A tryptophan on a strand near the target's N terminus marked the site, a stretch of β-sheet that also presented a phenylalanine, several small aliphatic side chains and an aspartate. The target was an anti-sigma factor antagonist from Actinomycetes, and the binder was a nanobody. All structures were computed, and every statement about binding was a prediction from a modelled interface rather than a measurement.

Target sequence: MGLWVGSEVFNGWRVVAVVGELDFDTVPMLATRLEEDVTGGWAVLDLGGVTFMTSAGLALLLEWHRRLAEKGGALRIAAPQAQVLRLFALADVVHVLDVRGTTQEACG

Starting nanobody: QVQLVESGGGLVQPGGSLRLSCAASGFTISDYYTTWVRQAPGKGPEWIATINTAGWTFYADSTKGRFTISRDNAKNTLYLQMTSLKPEDTALYYCARLSQSYGSSSGFDYRGPGTQVTVSS

A model of the two together, with the target as the first chain:
């Protein structure tokens, strides 16, 4: 299946859902979709469907975190699986990324 | 044992509607991201729609506005309501459960055998 990316507005929030594996080969698809759909300063990235992520995926998240913060907004990360949370901890970015347990919490 | 079983497919004329069902057993459907996928002969699988654990829905552009994914937690069942069907919607439709295991290469760990939808005049 590779990677699938959906983007919808929920309660006024731009929510981008990602399903599959986020690595060097698939990151460009997510990057393109973020450029197309995240036009405001506030977005939620629903990672509950991401079964595997590499440092390439993490680099993209950090880039968009920085980009939205510069606009006075924020990127929130919703529902990462345990394997992704372990990557965040190993890379020492848990204190940087705004991680929420559910998509609903991230939009609240 | 985990099982997904689709039903509701059939032959329908262009412009028609169908409702597909996916009965889940062996797991609680609301604990997983679940997805409808279709595969036409000679083509690769095409993602159609996903519903997340919070019940929020996401759609492929090709079917957005015509297809609706939903879930009935009491019946442990996933649905796909299809309207305005076109000949190019002809495919085997199946539901799949997203893996939550690190190291899975497939993304989906269980799928059903599928139900055939044929759109023809």
């Amino acid at each position: 299946m590779g990677l699938w990316v959906g983007s919808e507005v929920f309660n006024g929030w731009r929510v981008v859902a990602v399903v599959g594996e986020l690595d060097f080969d698939t990151v460009p698809m997510l990057a393109t979709r973020l450029e197309e759909d995240v036009t405001g300063g506030w977005a939620v990235l629903d990672l509950g469907g991401v079964t595997f992520m590499t440092s390439a995926g993490l680099a993209l998240l950090l880039e968009w975190h920085r980009r939205l913060a510069e606009k006075g907004g924020a990127l929130r990360i919703a529902a990462p699986q345990a394997q992704v949370l372990r990557l965040f901890a190993l890379a020492d970015v848990v204190h940087v990324l705004d991680v929420r347990g559910t998509t609903q919490e991230a939009c609240g | 044992q985990v099982q997904l079983v689709e039903s509701g497919g059939g032959l329908v004329q262009p412009g028609g509607s169908l409702r597909l069902s996916c009965a889940a057993s062996g797991f609680t459907i609301s604990d997983y991201y679940t997805t409808w996928v279709r595969q036409a002969p000679g083509k690769g699988p095409e993602w159609i729609a996903t519903i997340n654990t919070a019940g929020w829905t996401f759609y492929a552009d090709s079917t957005k506005g015509r297809f609706t994914i939903s879930r009935d937690n009491a019946k442990n069942t996933l649905y796909l309501q299809m309207t305005s069907l076109k000949p190019e919607d002809t495919a085997l439709y199946y539901c799949a459960r997203l893996s939550q295991s690190y190291g899975s290469s497939s993304g989906f760990d269980y799928r059903g055998p599928g139900t055939q939808v044929t759109v023809s005049s």

The starting nanobody met the target with all three CDR loops and part of its framework. It served as the initial running best, and each candidate was made from, and compared with, the running best of the time.

The first candidate carried Y33A in CDR1, where Tyr33 had hydrogen-bonded to target Asp46 and rested against both that residue and Gly48. Introducing the edit gave far looser predicted binding. The variant could not be placed reliably on the target, but a methyl group presumably replaced neither the ring's packing nor the hydroxyl's bond.

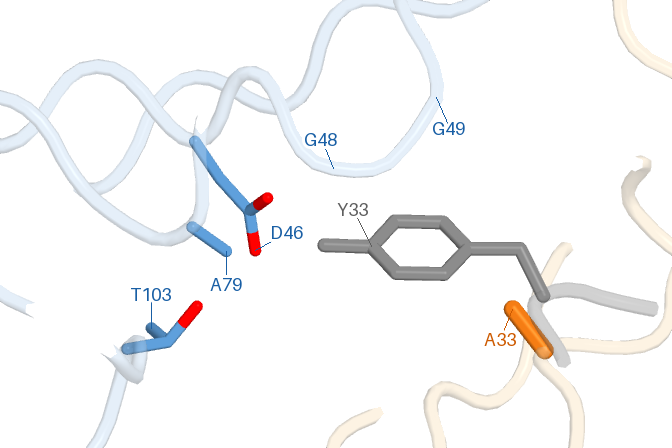
Y33A is shown near target Asp46, Gly48 and Gly49, with the old side chain gray, the new one orange and target residues blue. Here and below, any dashes link polar atoms that lie close in one sampled model; only those that persist from model to model count as bonds in the text.

S99Y enlarged a CDR3 serine that had only grazed target Thr51 and Gln81. The edit left the nanobody a weaker predicted binder. No dependable pose emerged, and one possible reason was that a tyrosine ring needed more room than this part of the loop offered.

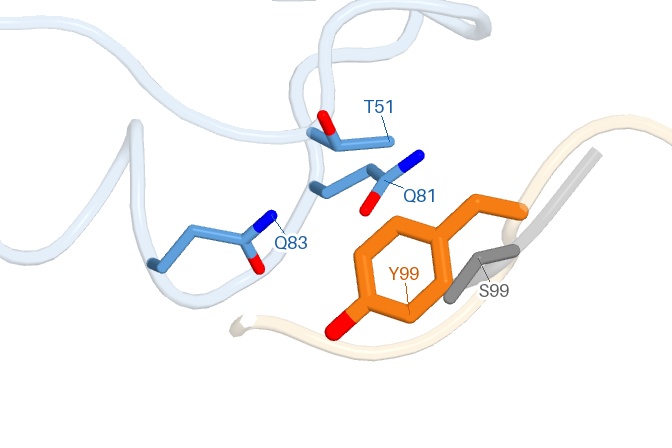
S99Y is shown with target Thr51, Gln81 and Gln83.

W56R replaced the CDR2 tryptophan that had lain against target Phe10 and Val15 on the sheet and Thr103, Gln104 and Cys107 on a helix. Binding was expected to decrease sharply relative to the running best. The new contacts could not be assigned. The broad, rigid indole probably bridged sheet and helix in a way that a flexible, charged chain could not.

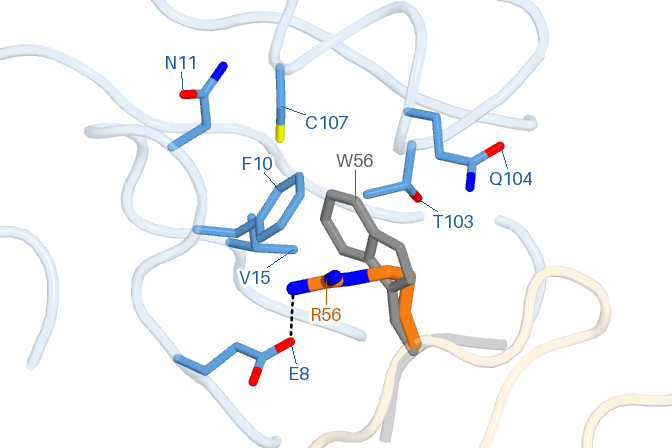
W56R is shown with target Phe10, Val15, Thr103, Gln104 and Cys107.

F58R altered another CDR2 aromatic, Phe58, which had sat on the target sheet among Trp4, Gly6, Glu8, Phe10, Val15 and Ala17. Carrying this edit, the nanobody was predicted to bind far worse than the running best. Its placement was uncertain. Although target Glu8 offered an opposite charge, burying arginine on a mostly nonpolar patch was likely too costly.

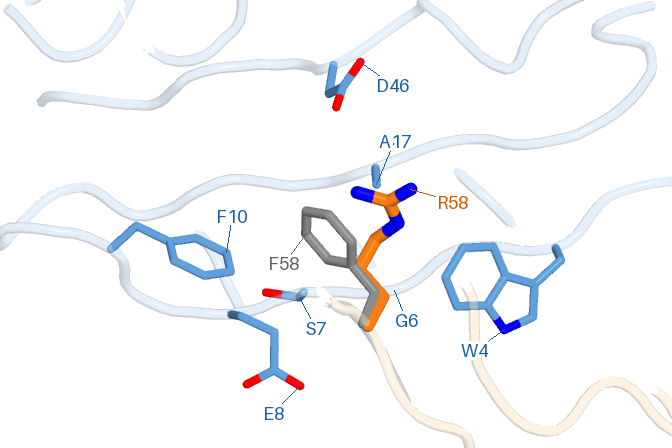
F58R is laid onto the earlier design's pose, near target Trp4, Glu8 and Phe10.

F58L kept that position hydrophobic, offering the same sheet residues a branched chain instead of a ring. The modelled interface bound far worse, and no trustworthy pose was obtained. Hydrophobicity alone seemed insufficient, perhaps because leucine lacked the reach and flat face needed to cover target Gly6 and Ala17.

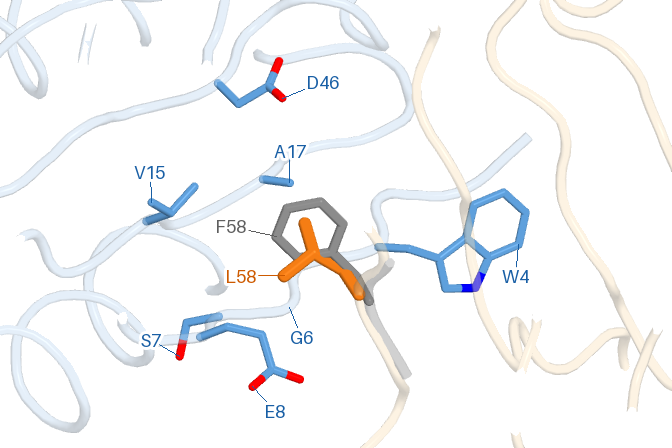
F58L is shown with target Trp4, Gly6, Val15 and Ala17.

T50S removed a methyl group from Thr50 in CDR2, which had leaned on target Trp4. With this edit introduced, predicted binding became much looser. The complex was too uncertain to yield contacts. The methyl may have fitted against the indole or steadied neighbouring binder side chains, although the original contact hardly explained so large a loss.

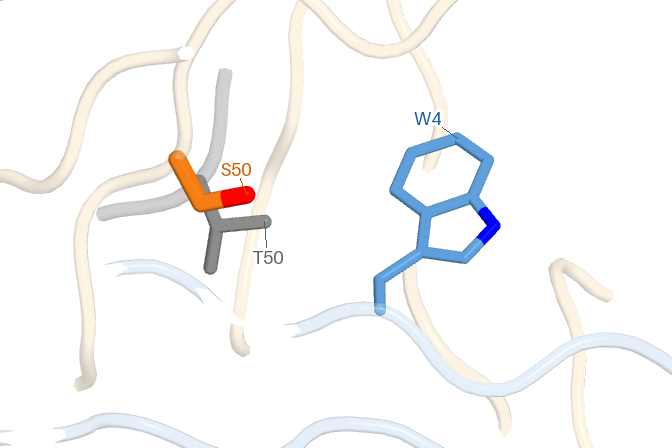
T50S is shown beside target Trp4.

F58D put a short, acidic side chain where the binder's phenyl ring had covered the sheet around target Val15 and Ala17. It left the nanobody a far weaker binder by prediction, with no well-defined pose. Beyond the lost packing, the carboxylate was probably repelled by target Glu8 and Asp46.

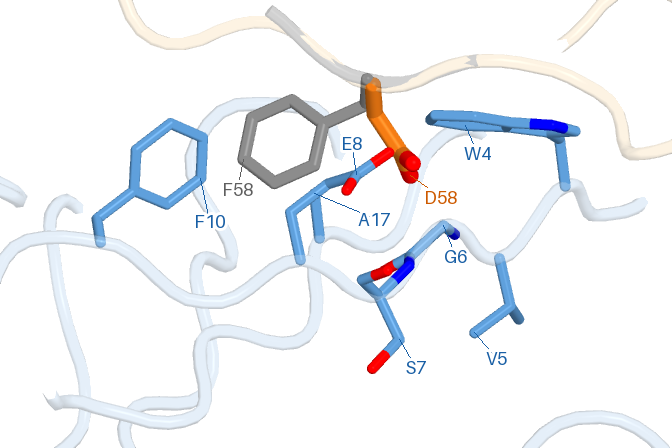
F58D is laid onto the earlier design's pose, near target Gly6, Glu8, Phe10 and Ala17.

Y33R placed a positive charge where the binder's tyrosine had bonded to target Asp46 and covered Gly48. Binding was expected to fall steeply relative to the running best. A salt bridge to Asp46 was chemically conceivable, but no reliable model supported one. Charge complementarity apparently could not stand in for a ring holding a hydrogen-bond donor in a fixed position.

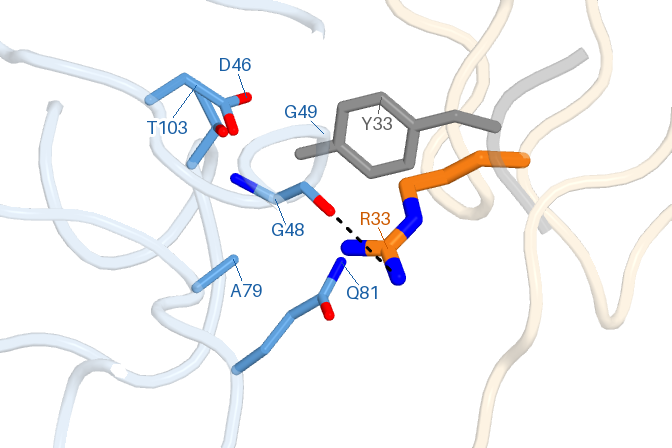
Y33R is shown with target Asp46, Gly48, Gly49 and Gln81.

Y33F retained the ring that had rested on target Gly48 and removed only the hydroxyl directed at Asp46. Carrying it, the nanobody was predicted to bind far worse than the running best. Although the variant's contacts remained unresolved, this edit isolated the hydroxyl and suggested that its bond to Asp46 was central to the interface.

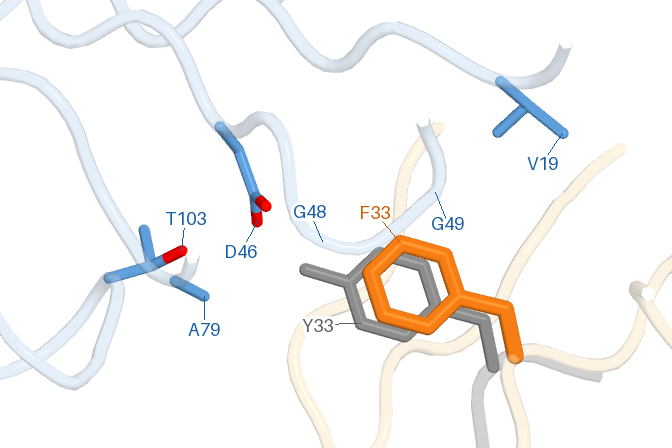
Y33F is shown with target Val19, Asp46, Gly48 and Gly49.

Y102K exchanged a CDR3 tyrosine that had lain against target Gln83 for lysine. For this candidate, the modelled interface bound about as well as before, and the edit was not carried forward. Lys102 only brushed Gln83, so the tyrosine's packing there had probably contributed little.

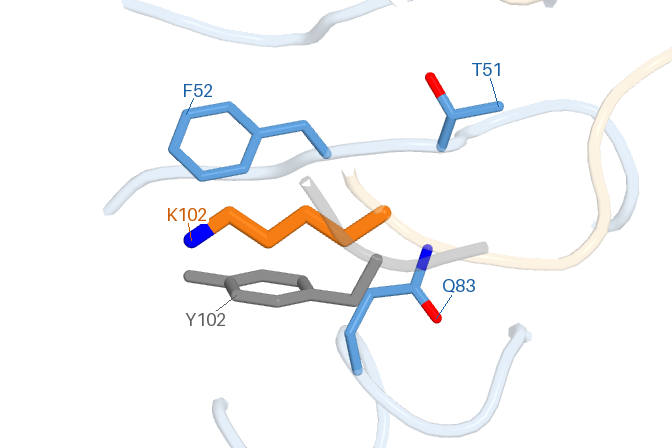
Y102K is shown with target Thr51, Phe52 and Gln83.

Y33N substituted a small amide for the binder's phenol beside target Asp46 and Gly48. Introducing it produced far looser predicted binding, and the nanobody found no convincing placement. Asparagine could donate a hydrogen bond, but it was probably too short to deliver one where the tyrosine had.

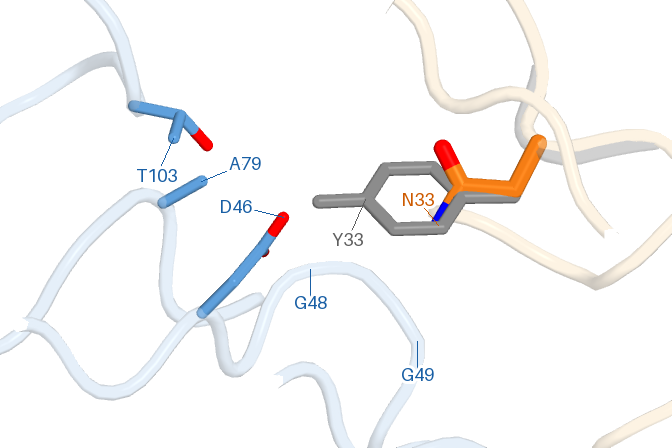
Y33N is laid onto the earlier design's pose, near target Asp46, Gly48 and Gly49.

Y33V set a compact, nonpolar residue at the same CDR1 contact with target Asp46 and Gly48. The edit made the nanobody a much weaker predicted binder. No contacts could be read with confidence. Like the other replacements at this position, valine lacked a hydroxyl held out on a ring, the likeliest common cause of their losses.

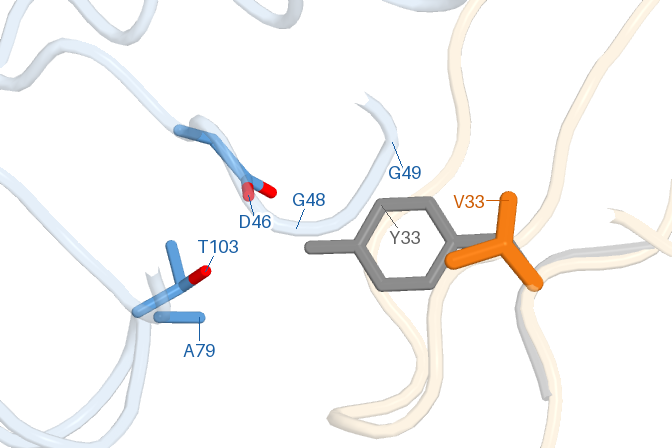
Y33V is laid onto the earlier design's pose, near target Asp46, Gly48 and Ala79.

T50R brought a long, charged side chain to the place where the binder's threonine had met target Trp4. Binding was expected to drop far below that of the running best. The geometry was uncertain, but crowding beside the indole seemed plausible. Taken with T50S, the result suggested a space closely matched to threonine.

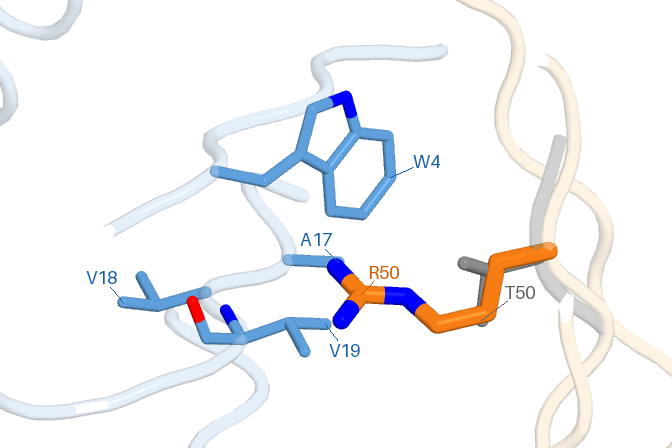
T50R is laid onto the earlier design's pose, near target Trp4, Ala17 and Val19.

F58V shortened the binder side chain that had spanned the sheet from target Trp4 to Phe10. With valine there, the nanobody was computed to bind far worse than the running best, and its position on the target was poorly determined. As with leucine, a smaller aliphatic group probably left much of the patch uncovered.

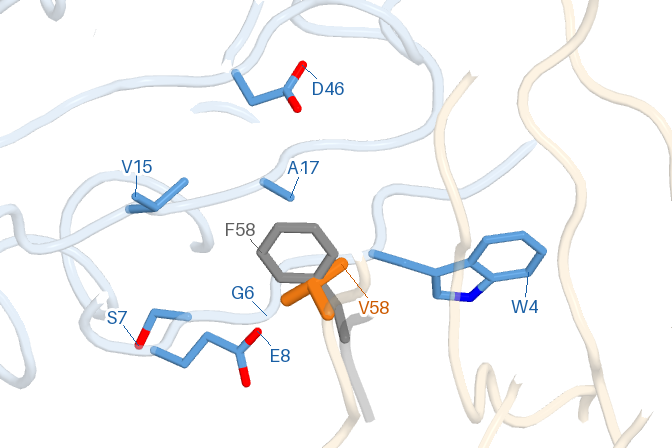
F58V is shown with target Trp4, Gly6, Val15 and Ala17.

S101G removed the side chain of a CDR3 serine that had made only glancing contact with target Gln83. For this candidate, the modelled interface bound better, and it became the running best. Gly101 had no persistent contact with the target, so direct interactions did not explain the gain. Glycine's backbone freedom may have let the loop settle more comfortably.

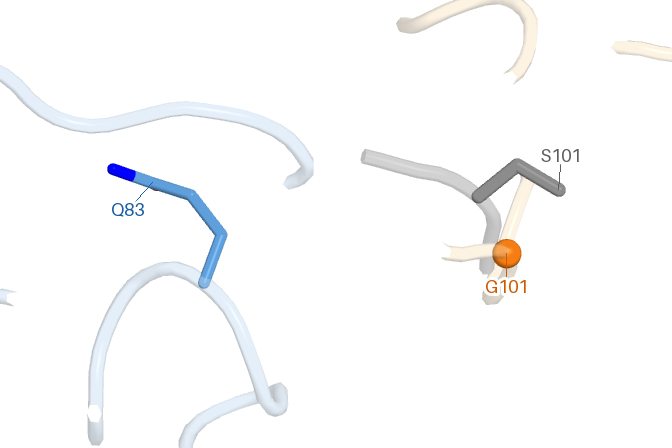
S101G is shown beside target Gln83.

Y59D, made on the S101G background, replaced a CDR2 tyrosine that had lightly touched target Trp4 and Glu8. Introducing it loosened predicted binding, and it was not kept. The binder's new Asp59 lay close to target Glu8, making repulsion between the carboxylates a likely cause.

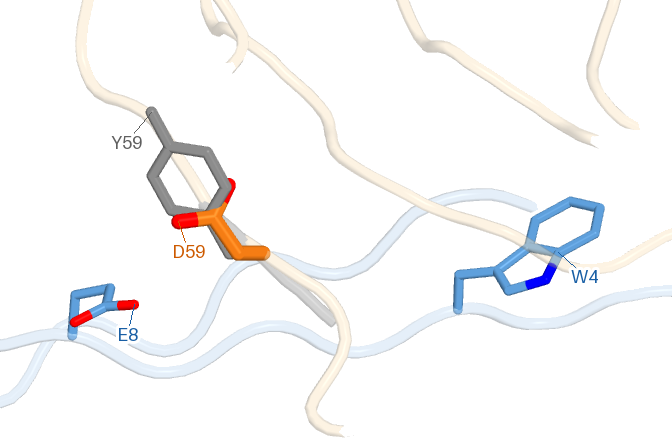
Y59D is shown with target Trp4 and Glu8.

F58Y added a hydroxyl to the binder ring seated among target Phe10, Val15, Ala17 and their neighbours. The edit left the nanobody a weaker predicted binder than the running best. Tyr58 lay against target Glu8, Phe10, Val15 and Ala17 and hydrogen-bonded to Asp46, while binder Leu98 gained contact with target Thr51. These additions possibly failed to repay the cost of burying the hydroxyl or shifting the ring. The loss was nevertheless milder than with the nonaromatic replacements, consistent with a preference for a ring.

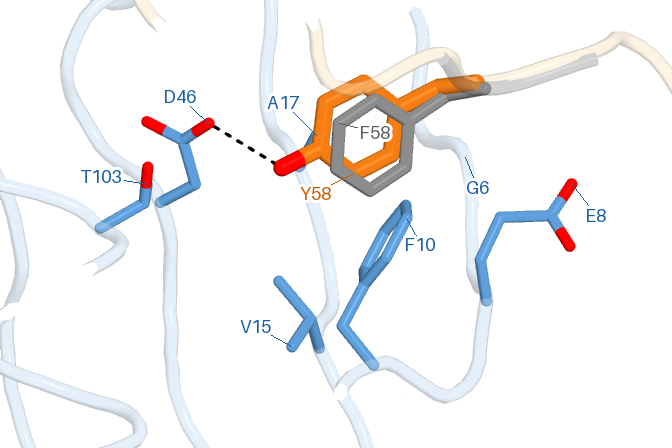
F58Y is shown with target Glu8, Phe10, Val15, Ala17 and Asp46.

T57A trimmed the CDR2 threonine between binder Trp56 and Phe58, which had only skimmed target Glu8 and Phe10. Binding was expected to increase relative to the running best, and the edit was kept alongside S101G. Ala57 touched the same residues just as lightly, but contacts shifted elsewhere. Binder Val37 and Phe108 gained packing against target Trp4 while Phe58 lost it, and binder Trp47 exchanged target Met1 for Val5. The benefit was therefore probably indirect, arising from a small reseating of the nanobody around Trp4.

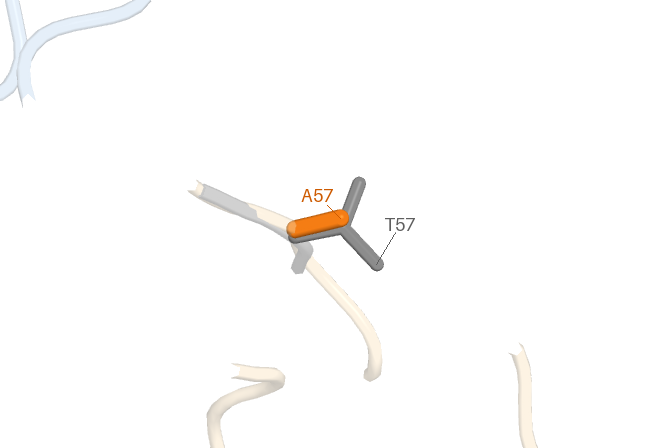
T57A is shown alone, with no target residue close enough to be drawn.

The best design overall carried S101G and T57A. It was predicted to bind far better than the starting nanobody, and its interface was modelled with moderate confidence.

Final nanobody: QVQLVESGGGLVQPGGSLRLSCAASGFTISDYYTTWVRQAPGKGPEWIATINTAGWAFYADSTKGRFTISRDNAKNTLYLQMTSLKPEDTALYYCARLSQGYGSSSGFDYRGPGTQVTVSS

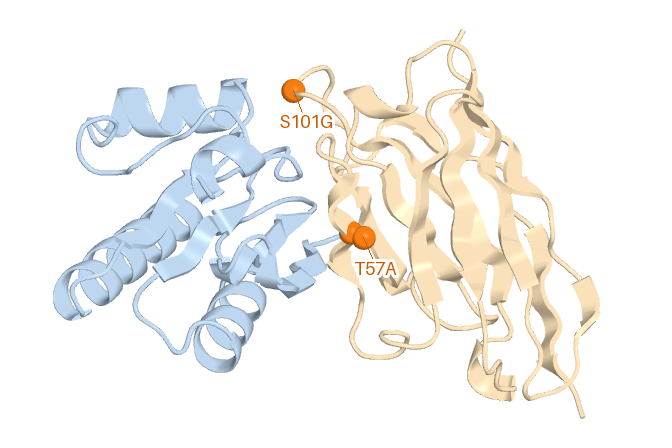
The whole final complex is shown with the target pale blue, the binder pale orange and the side chains that differ from the start as orange spheres.

Taken together, the predictions favored a binder that covered the target's sheet with aromatic rings and supplied a well-placed hydroxyl to its Asp46. On the binder, this meant tyrosine at position 33 for that bond, tryptophan at 56 to bridge sheet and helix, and phenylalanine at 58 over the nonpolar patch. Threonine was preferred at 50 over both a smaller and a larger residue. In the final model, binder Val37, Trp47 and Phe108 surrounded target Trp4, binder Asn52 also bonded to Asp46, and binder Asp61 and Lys64 formed salt bridges with target Arg33 and Glu8, respectively, although none of these binder positions was varied.

At the margins, the predictions favored small residues, alanine at 57 and glycine at 101, and tolerated lysine at 102. They disfavored charged replacements at 33, 50, 56 and 58, loss of the hydroxyl at 33, an aliphatic chain or added hydroxyl at 58, a bulky ring at 99, and an acid at 59 beside target Glu8.